Engineer: A lone phenylalanine is the only aromatic residue at this site on an Acinetobacter HNH endonuclease family protein.

The target sequence is: MAKGQAIKYTLEQLDFVKSNCTLERKELTRLFNEKFETQLTVQCLSSLCKRNKWSTGRTGRFEKGSVPPNKGTKGLTGANKTSFKKGQSPWNTKPIGYERIDNKDGYVHIKIAEPNIFALKHRHEWEKHYGPVPDNHVVAFKNQDKTDCRIENLILMSKAEMVRYAKGFHKLANPTTNETCLLMAKVKAKAAKLKKGEQ

The starting design, an 81-residue minibinder, is: PEEFLRASRKGLRYALSLDPQSLTREEFREIVRLLMAVYRNAKREGIPEVYRHFRATLDARIEVYASNPEMVAFIRYLRNQ

This is the structural model for those sequences.
């Protein structure tokens, strides 16, 4: 799965755990592993629930005797005591809907769920309107602006279409002509497919 | 802009070289839809070389495809939109 990460959960897996977090952790783990065909330990899911503050709710008390009390190790990395930018908090305290631009890829990332589950905003916007992005597809920007995630600026491109775009049009594209370039790539890819491998 | 026009013309010519008799009705409708999207977008974005070339290419093709009524209907549809 993800490289360099311990465990990555899909959104479906996270929803399952959240919806069933009142179950005993052994039972939750058994059902999780059965449903998703995994072999996670009870400790893995217990850790996930703790990170998200998804409690069993069955005890009604803090730290039943079977779990050590929190020794002041809160999951919060508190901001400074003084902050004139109210509502701007570190990652672990941001509300759903919080956005930021990733310095490395330039894309807008939006928080869509706890615990700090971020998604690419343009992909998220597309999926809200049209359903899941298919395999071997990407969501591209008509005007080449990675921060303009309005649905009318988004267009679904297959791998085959992107190959034609890269080969024939990307050097010619600017914010004004780029949508036409992407559409021409779609025409070429479709025509090539209909000619059954002819160029 | 010259390279852009050349690339656009090549793509349009390639798509119009398809034999409509070798396509299903849905395949034909899909390629028509894509070509119309290119035309409308080029016109809306003010890329006149592309949409003028598109129109000129269609006019020339009506004579080439005169014996193929489905292609003539397709070309006339594009001209009227």
């Amino acid at each position: 799965m993800a490289k360099g990460q311990a465990i990555k959960y899909t959104l479906e897996q996270l929803d399952f755990v959240k919806s069933n977090c009142t179950l005993e952790r052994k039972e939750l783990t058994r059902l999780f592993n059965e449903k998703f065909e995994t072999q996670l330990t009870v400790q893995c899911l217990s850790s996930l629930c703790k990170r998200n503050k998804w409690s069993t709710g069955r005890t009604g008390r803090f730290e039943k005797g079977s779990v050590p009390p929190n020794k002041g190790t809160k999951g919060l990395t508190g901001a400074n005591k003084t902050s004139f930018k109210k509502g701007q908090s570190p990652w672990n305290t941001k509300p759903i809907g919080y956005e930021r631009i990733d310095n490395k890829d330039g894309y807008v990332h939006i928080k869509i769920a706890e615990p700090n589950i971020f998604a690419l905003k343009h992909r998220h916007e597309w999926e809200k309107h049209y359903g899941p992005v298919p395999d071997n597809h990407v969501v591209a920007f008509k005007n080449q602006d990675k921060t303009d995630c309005r649905i009318e600026n988004l267009i679904l491109m297959s791998k085959a279409e992107m190959v034609r775009y890269a080969k024939g049009f990307h050097k010619l594209a600017n914010p004004t002509t780029n949508e036409t370039c992407l559409l021409m790539a779609k025409v070429k890819a479709k025509a090539a497919k209909l000619k059954k491998g002819e160029q | 802009p010259e390279e852009f026009l050349r690339a656009s013309r090549k793509g349009l010519r390639y798509a119009l070289s398809l034999d409509p008799q070798s396509l299903t009705r849905e395949e034909f409708r899909e390629i028509v839809r894509l070509l119309m999207a290119v035309y409308r977008n080029a016109k809306r974005e003010g890329i006149p070389e592309v949409y003028r070339h598109f129109r000129a290419t269609l006019d020339a093709r009506i004579e080439v495809y005169a014996s193929n009524p489905e292609m003539v209907a397709f070309i006339r549809y594009l001209r009227n939109q």

How do they meet?

Analyst: The binder's first two helices lie against the target's helical C-terminal region, from that phenylalanine, F169, to around K195. Every structure here is computed, and every verdict on binding is inferred from those structures rather than measured. Each trial alters the best binder so far, the template.

Engineer: The first trial pairs F4→S in helix 1 with V38→I in helix 2. What happens?

Analyst: The pair ranks far worse. In the template, F4 rests against target L172, T177 and C181, and V38 against target L183 and M184. The variant has no reliable predicted placement. Losing a large hydrophobic side chain may matter, as may crowding at 38, but the effects cannot be separated.

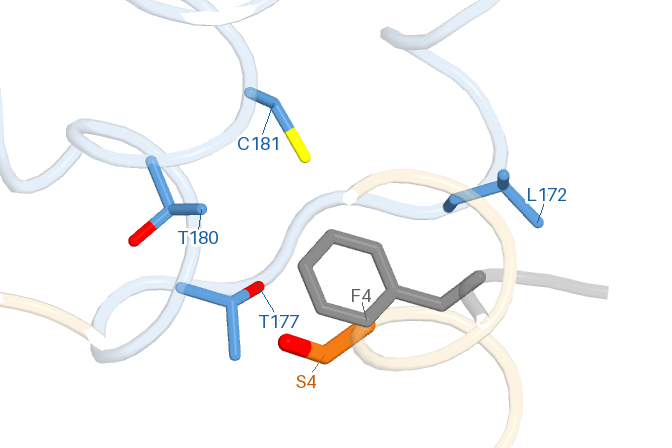
Binder F4→S near target L172, T177, T180 and C181, with the old side chain gray, the new one orange and target residues blue. In every panel, a dashed line is a polar contact in that particular model; only those that persist from model to model count as bonds in the text.

Engineer: What about A7→L in helix 1?

Analyst: Predicted affinity is far lower. A7 sits against target F169, and with leucine the model cannot place the binder with confidence. The space beside the ring probably suits a methyl group better than a bulky branch.

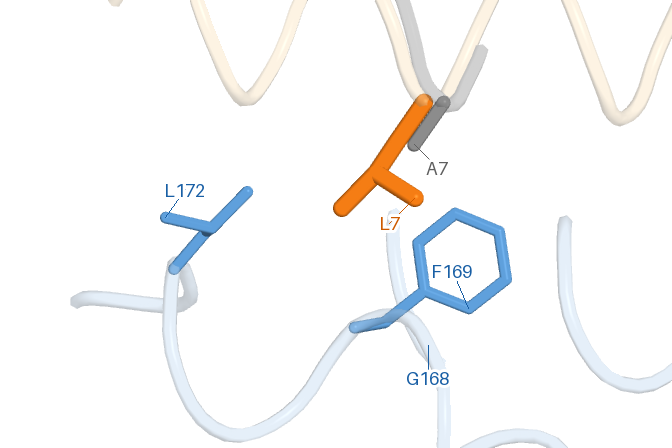
Binder A7→L near target G168, F169 and L172.

Engineer: And G11→M, a turn further along?

Analyst: It is predicted to boost binding greatly, and becomes the template. Glycine only grazes target M184 and K188, whereas methionine nestles against both and V187. Binder F4 and S8 also gain contact with target M184. The flexible, nonpolar side chain seems to fill space that glycine leaves empty.

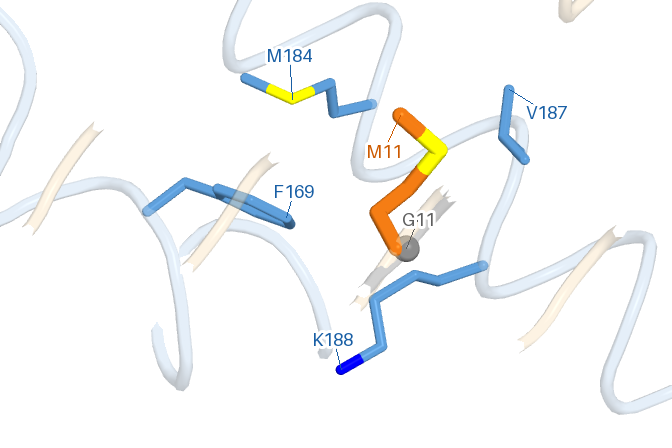
Binder G11→M near target F169, M184, V187 and K188.

Engineer: How does I31→T in helix 2 fare?

Analyst: It underperforms badly in silico. I31 lies against target K190 and A191, while threonine merely brushes K190 and L194, and binder S8 loses target M184. A smaller, more polar residue probably covers the alanine and the lysine's hydrocarbon stem less well.

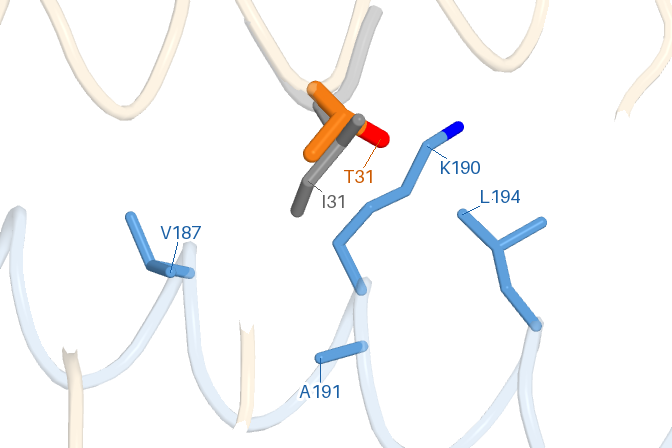
Binder I31→T near target V187, K190, A191 and L194.

Engineer: What comes of F4→H with S17→E, both in helix 1?

Analyst: That design is much less likely to bind, by the model. In this template F4 touches target T177, T180, C181 and M184, and histidine keeps only T177. S17 hydrogen-bonds to target K195, but glutamate finds no lasting partner despite its complementary charge. Binder S8 also loses target M184, and binder Y14 loses K195. Either replacement could be responsible.

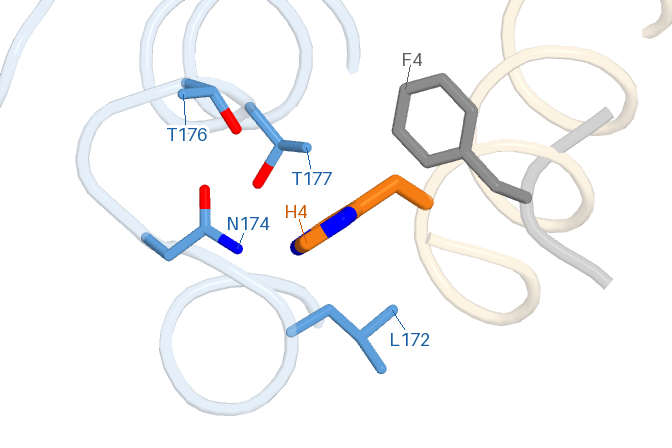
Binder F4→H near target L172, N174, T176 and T177, with the old binder laid onto the new pose.

Engineer: What does N41→T do in helix 2?

Analyst: It ranks far worse. N41 hydrogen-bonds to target T180 and leans on E179 and L183; with threonine, no dependable pose emerges. Threonine is polar too, but its shorter, branched side chain may not reach the same partner.

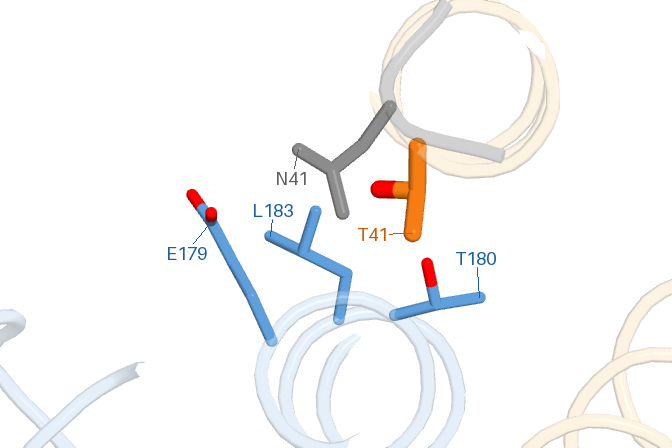
Binder N41→T near target E179, T180 and L183, with the variant laid onto the earlier design's pose.

Engineer: And V38→E in the same helix?

Analyst: It is predicted to diminish binding sharply. Valine's packing against target L183 and M184 is gone, and the binder adopts a different pose in which glutamate just skims T180. Burying a charge against that nonpolar patch is probably too costly.

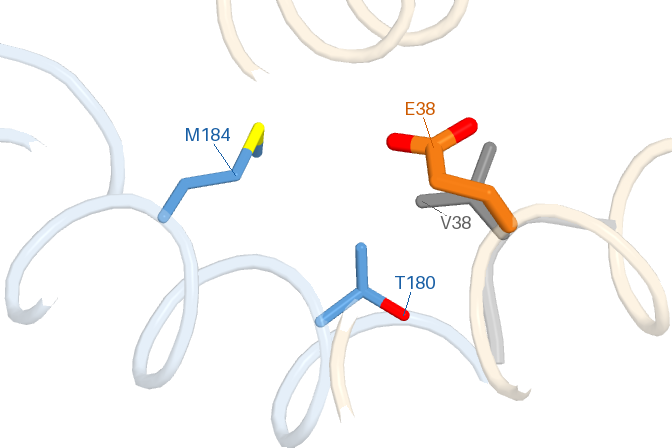
Binder V38→E near target T180 and M184, with the old binder laid onto the new pose.

Engineer: Back in helix 1, how does M11→D compare?

Analyst: Predicted affinity is much lower. Aspartate forms a salt bridge with target K188 but gives up methionine's contacts with M184 and V187. Binder L12 picks up target M184, while binder F4 loses T177. The charge pair apparently cannot repay the lost hydrophobic packing.

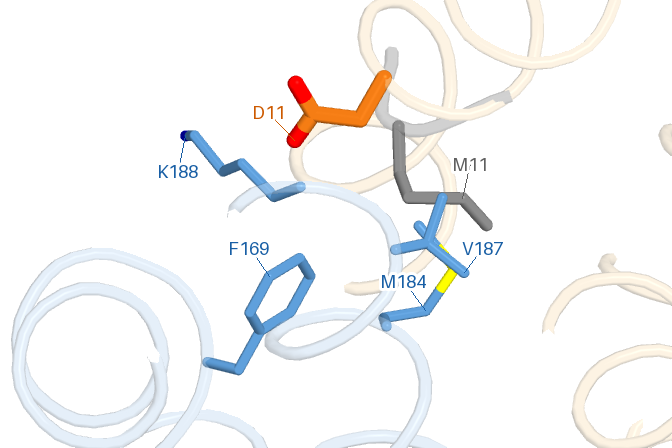
Binder M11→D near target F169, M184, V187 and K188.

Engineer: What about reversing a charge in helix 2, with E30→K?

Analyst: By the model, this variant is far less likely to bind. E30 lies against target K190, with which it forms a salt bridge in the starting design. The lysine variant has no trustworthy pose, plausibly because the positive charges repel.

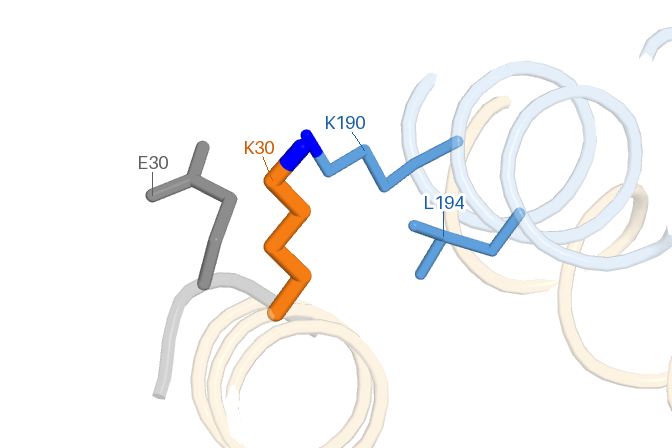
Binder E30→K near target K190 and L194, with the variant laid onto the earlier design's pose.

Engineer: The next trial combines L23→D, in the loop after helix 1, with L34→P in helix 2. The result?

Analyst: It underperforms heavily in silico. L23 covers target L194, and L34 covers K186, V187 and K190; the variant cannot be placed reliably. Aspartate puts charge at a hydrophobic contact and proline tends to break helices, so either could do the damage.

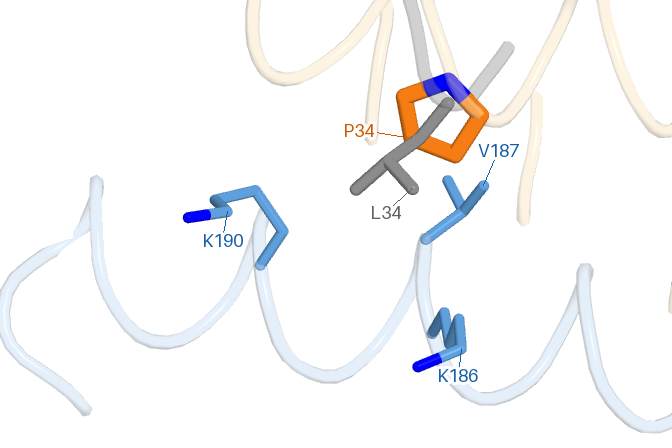
Binder L34→P near target K186, V187 and K190.

Engineer: How about V38→Y with A42→Y, both in helix 2?

Analyst: Together they rank far worse. Y38 trades valine's hold on target L183 and M184 for a glancing touch of T180, and Y42 loses even alanine's faint contact with T180. The pose shifts: binder M11 meets target F169 in place of binder A7, binder S22 and E27 reach K190, and binder Y14 leaves A192 and K195. One or both rings may be too bulky for the original fit.

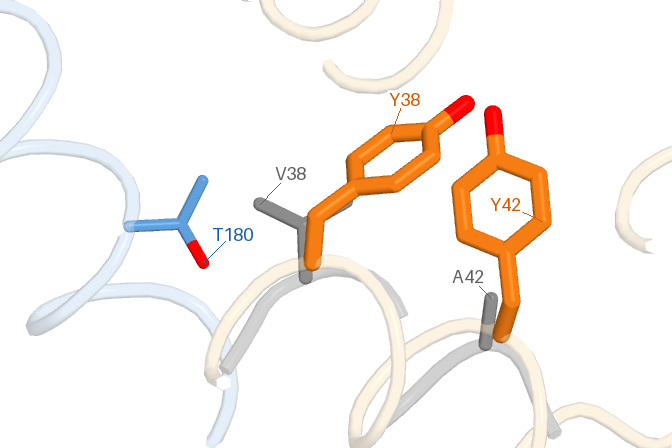
Binder V38→Y and A42→Y near target T180, with the old binder laid onto the new pose.

Engineer: And E30→Q in that helix?

Analyst: Predicted affinity drops steeply. Glutamine lies against target K186 instead of K190, and the binder shifts. Target F169 again passes from binder A7 to M11. Binder A15 gains target V187 and the S22 backbone bonds to K190, while binder S8 and Y14 lose M184 and A192 respectively. Since both lysine and the similarly shaped glutamine do poorly, the negative charge probably matters.

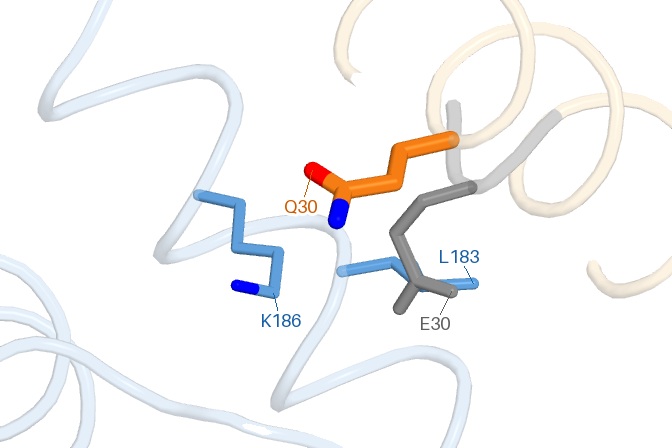
Binder E30→Q near target L183 and K186, with the old binder laid onto the new pose.

Engineer: What follows from two loop replacements, I47→L and N68→Y?

Analyst: The pair outperforms the template in silico, and both are carried forward. I47 scarcely reaches target T177 and T180, whereas leucine settles against them. Position 68 has no persistent target contact before or after. Closer packing at 47 is a possible explanation, but this trial cannot assign the credit.

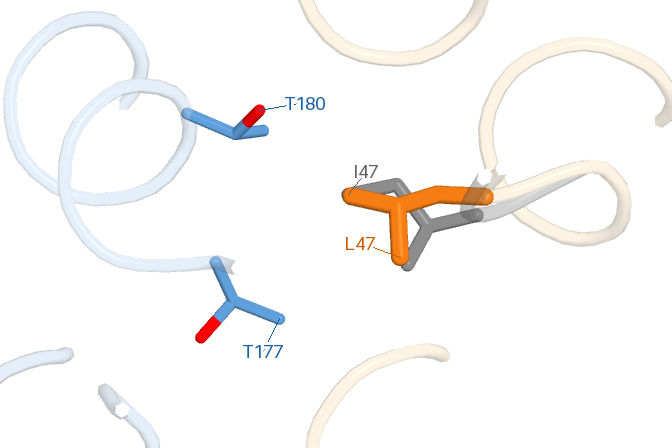
Binder I47→L near target T177 and T180.

Engineer: How does N41→T behave on this template?

Analyst: It again ranks far worse. Threonine only grazes target T180, losing asparagine's hydrogen bond and its contacts with E179 and L183. The binder slides, with M11 moving from target V187 to F169 and binder A7 and S8 losing their contacts. New contacts from binder A15 and S22 do not compensate, which suggests that asparagine helps keep the binder aligned.

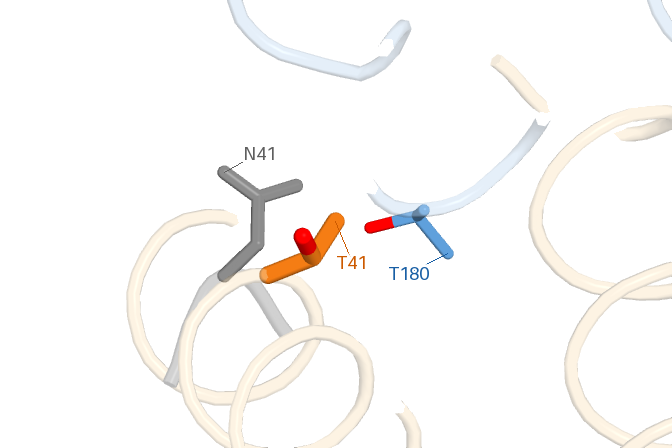
Binder N41→T near target T180, with the old binder laid onto the new pose.

Engineer: What about F4→L in helix 1?

Analyst: Predicted affinity is higher, and this becomes the template. Phenylalanine contacts target T177, T180 and C181, while leucine rests on L172 instead. A leucine pair may fit more comfortably, though the contacts alone do not explain the gain.

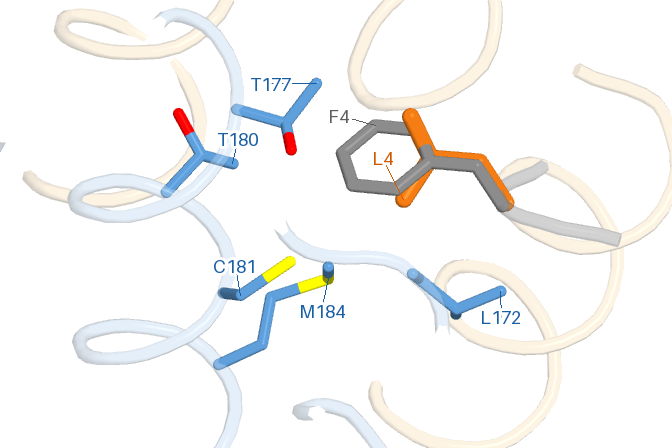
Binder F4→L near target L172, T177, T180, C181 and M184.

Engineer: And E2→R, near the start of that helix?

Analyst: It ranks about the same, so the template keeps E2. Neither side chain steadily engages the target, which is probably why this charge reversal is tolerated.

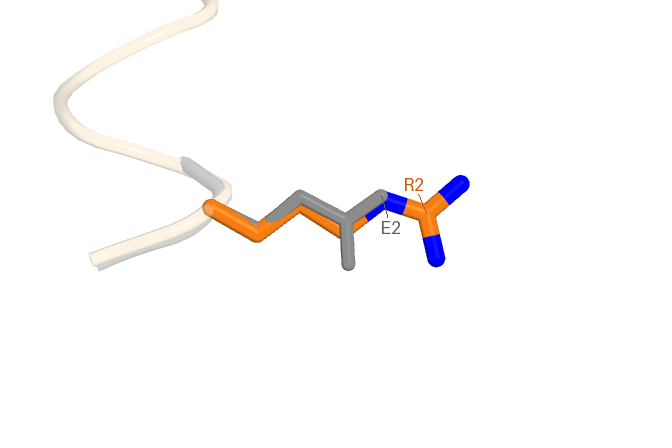
Binder E2→R, with no target residue close enough to be drawn.

Engineer: What does M11→L do in helix 1?

Analyst: Predicted affinity is essentially unchanged, and methionine stays. Leucine reaches the same target residues, M184, V187 and K188, although binder A7 loses F169. Set beside glycine and aspartate, this suggests that the position needs a sizeable hydrophobic side chain rather than sulfur specifically.

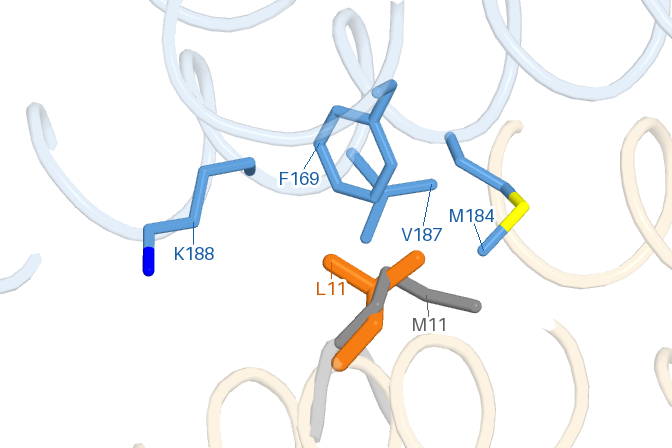
Binder M11→L near target F169, M184, V187 and K188.

Engineer: And L47→I, restoring the original loop residue?

Analyst: It performs about equally in silico, and leucine stays. Isoleucine keeps target T177 but loses the packing against T180. With L4 and Y68 present, then, leucine at 47 has no clear advantage, and the earlier gain from I47→L with N68→Y remains unexplained.

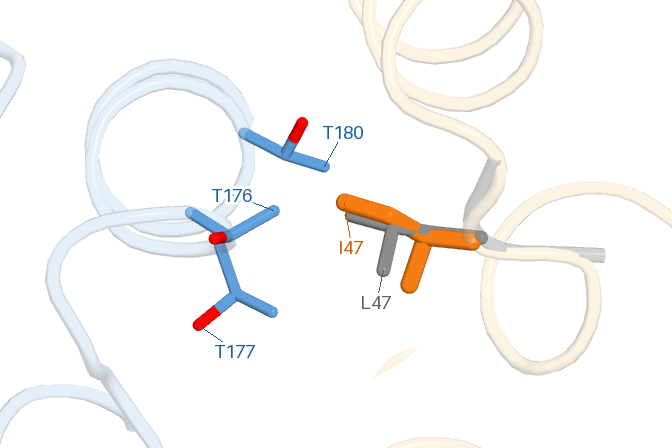
Binder L47→I near target T176, T177 and T180.

Engineer: Which design is best overall?

Analyst: The one carrying F4→L, G11→M, I47→L and N68→Y. It ranks far better than the start, and its interface is confidently predicted.

Its sequence is: PEELLRASRKMLRYALSLDPQSLTREEFREIVRLLMAVYRNAKREGLPEVYRHFRATLDARIEVYASYPEMVAFIRYLRNQ

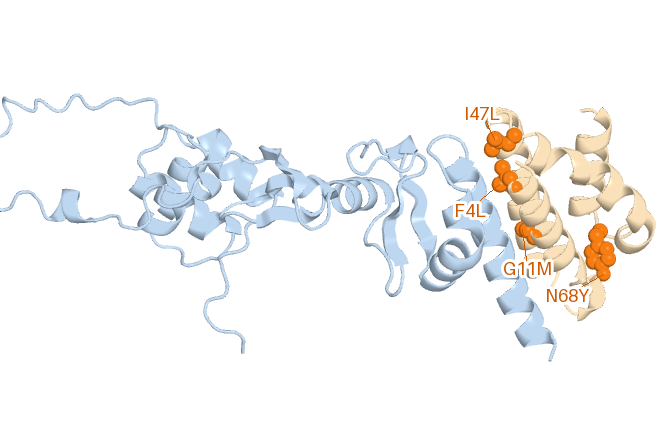
The whole final complex, with the target pale blue, the binder pale orange and side chains that differ from the start as orange spheres.

Engineer: So what does this target want from a binder?

Analyst: The predictions favor a hydrophobic face along the target's last helix. At its center, binder position 11 takes methionine or leucine against target M184, V187 and K188, with binder V38 on L183 and M184 and binder I31 on K190, A191 and L194. Binder Y14, L18, L23, L34 and L35 extend that face, though none is varied alone. At the end near target F169, the model prefers a small residue at binder position 7 and leucine at 4, and accepts leucine or isoleucine at 47.

Around that face, the predictions favor asparagine at binder position 41, hydrogen-bonded to target T180, and glutamate at 30, beside target K190. Binder S17, S22 and R44 add modelled polar contacts with target K195, E198 and E179 respectively. The predictions argue against negative charge at binder positions 11 and 38, a small polar residue at 31, bulk at 7, threonine at 41, and neutralizing or reversing the charge at 30.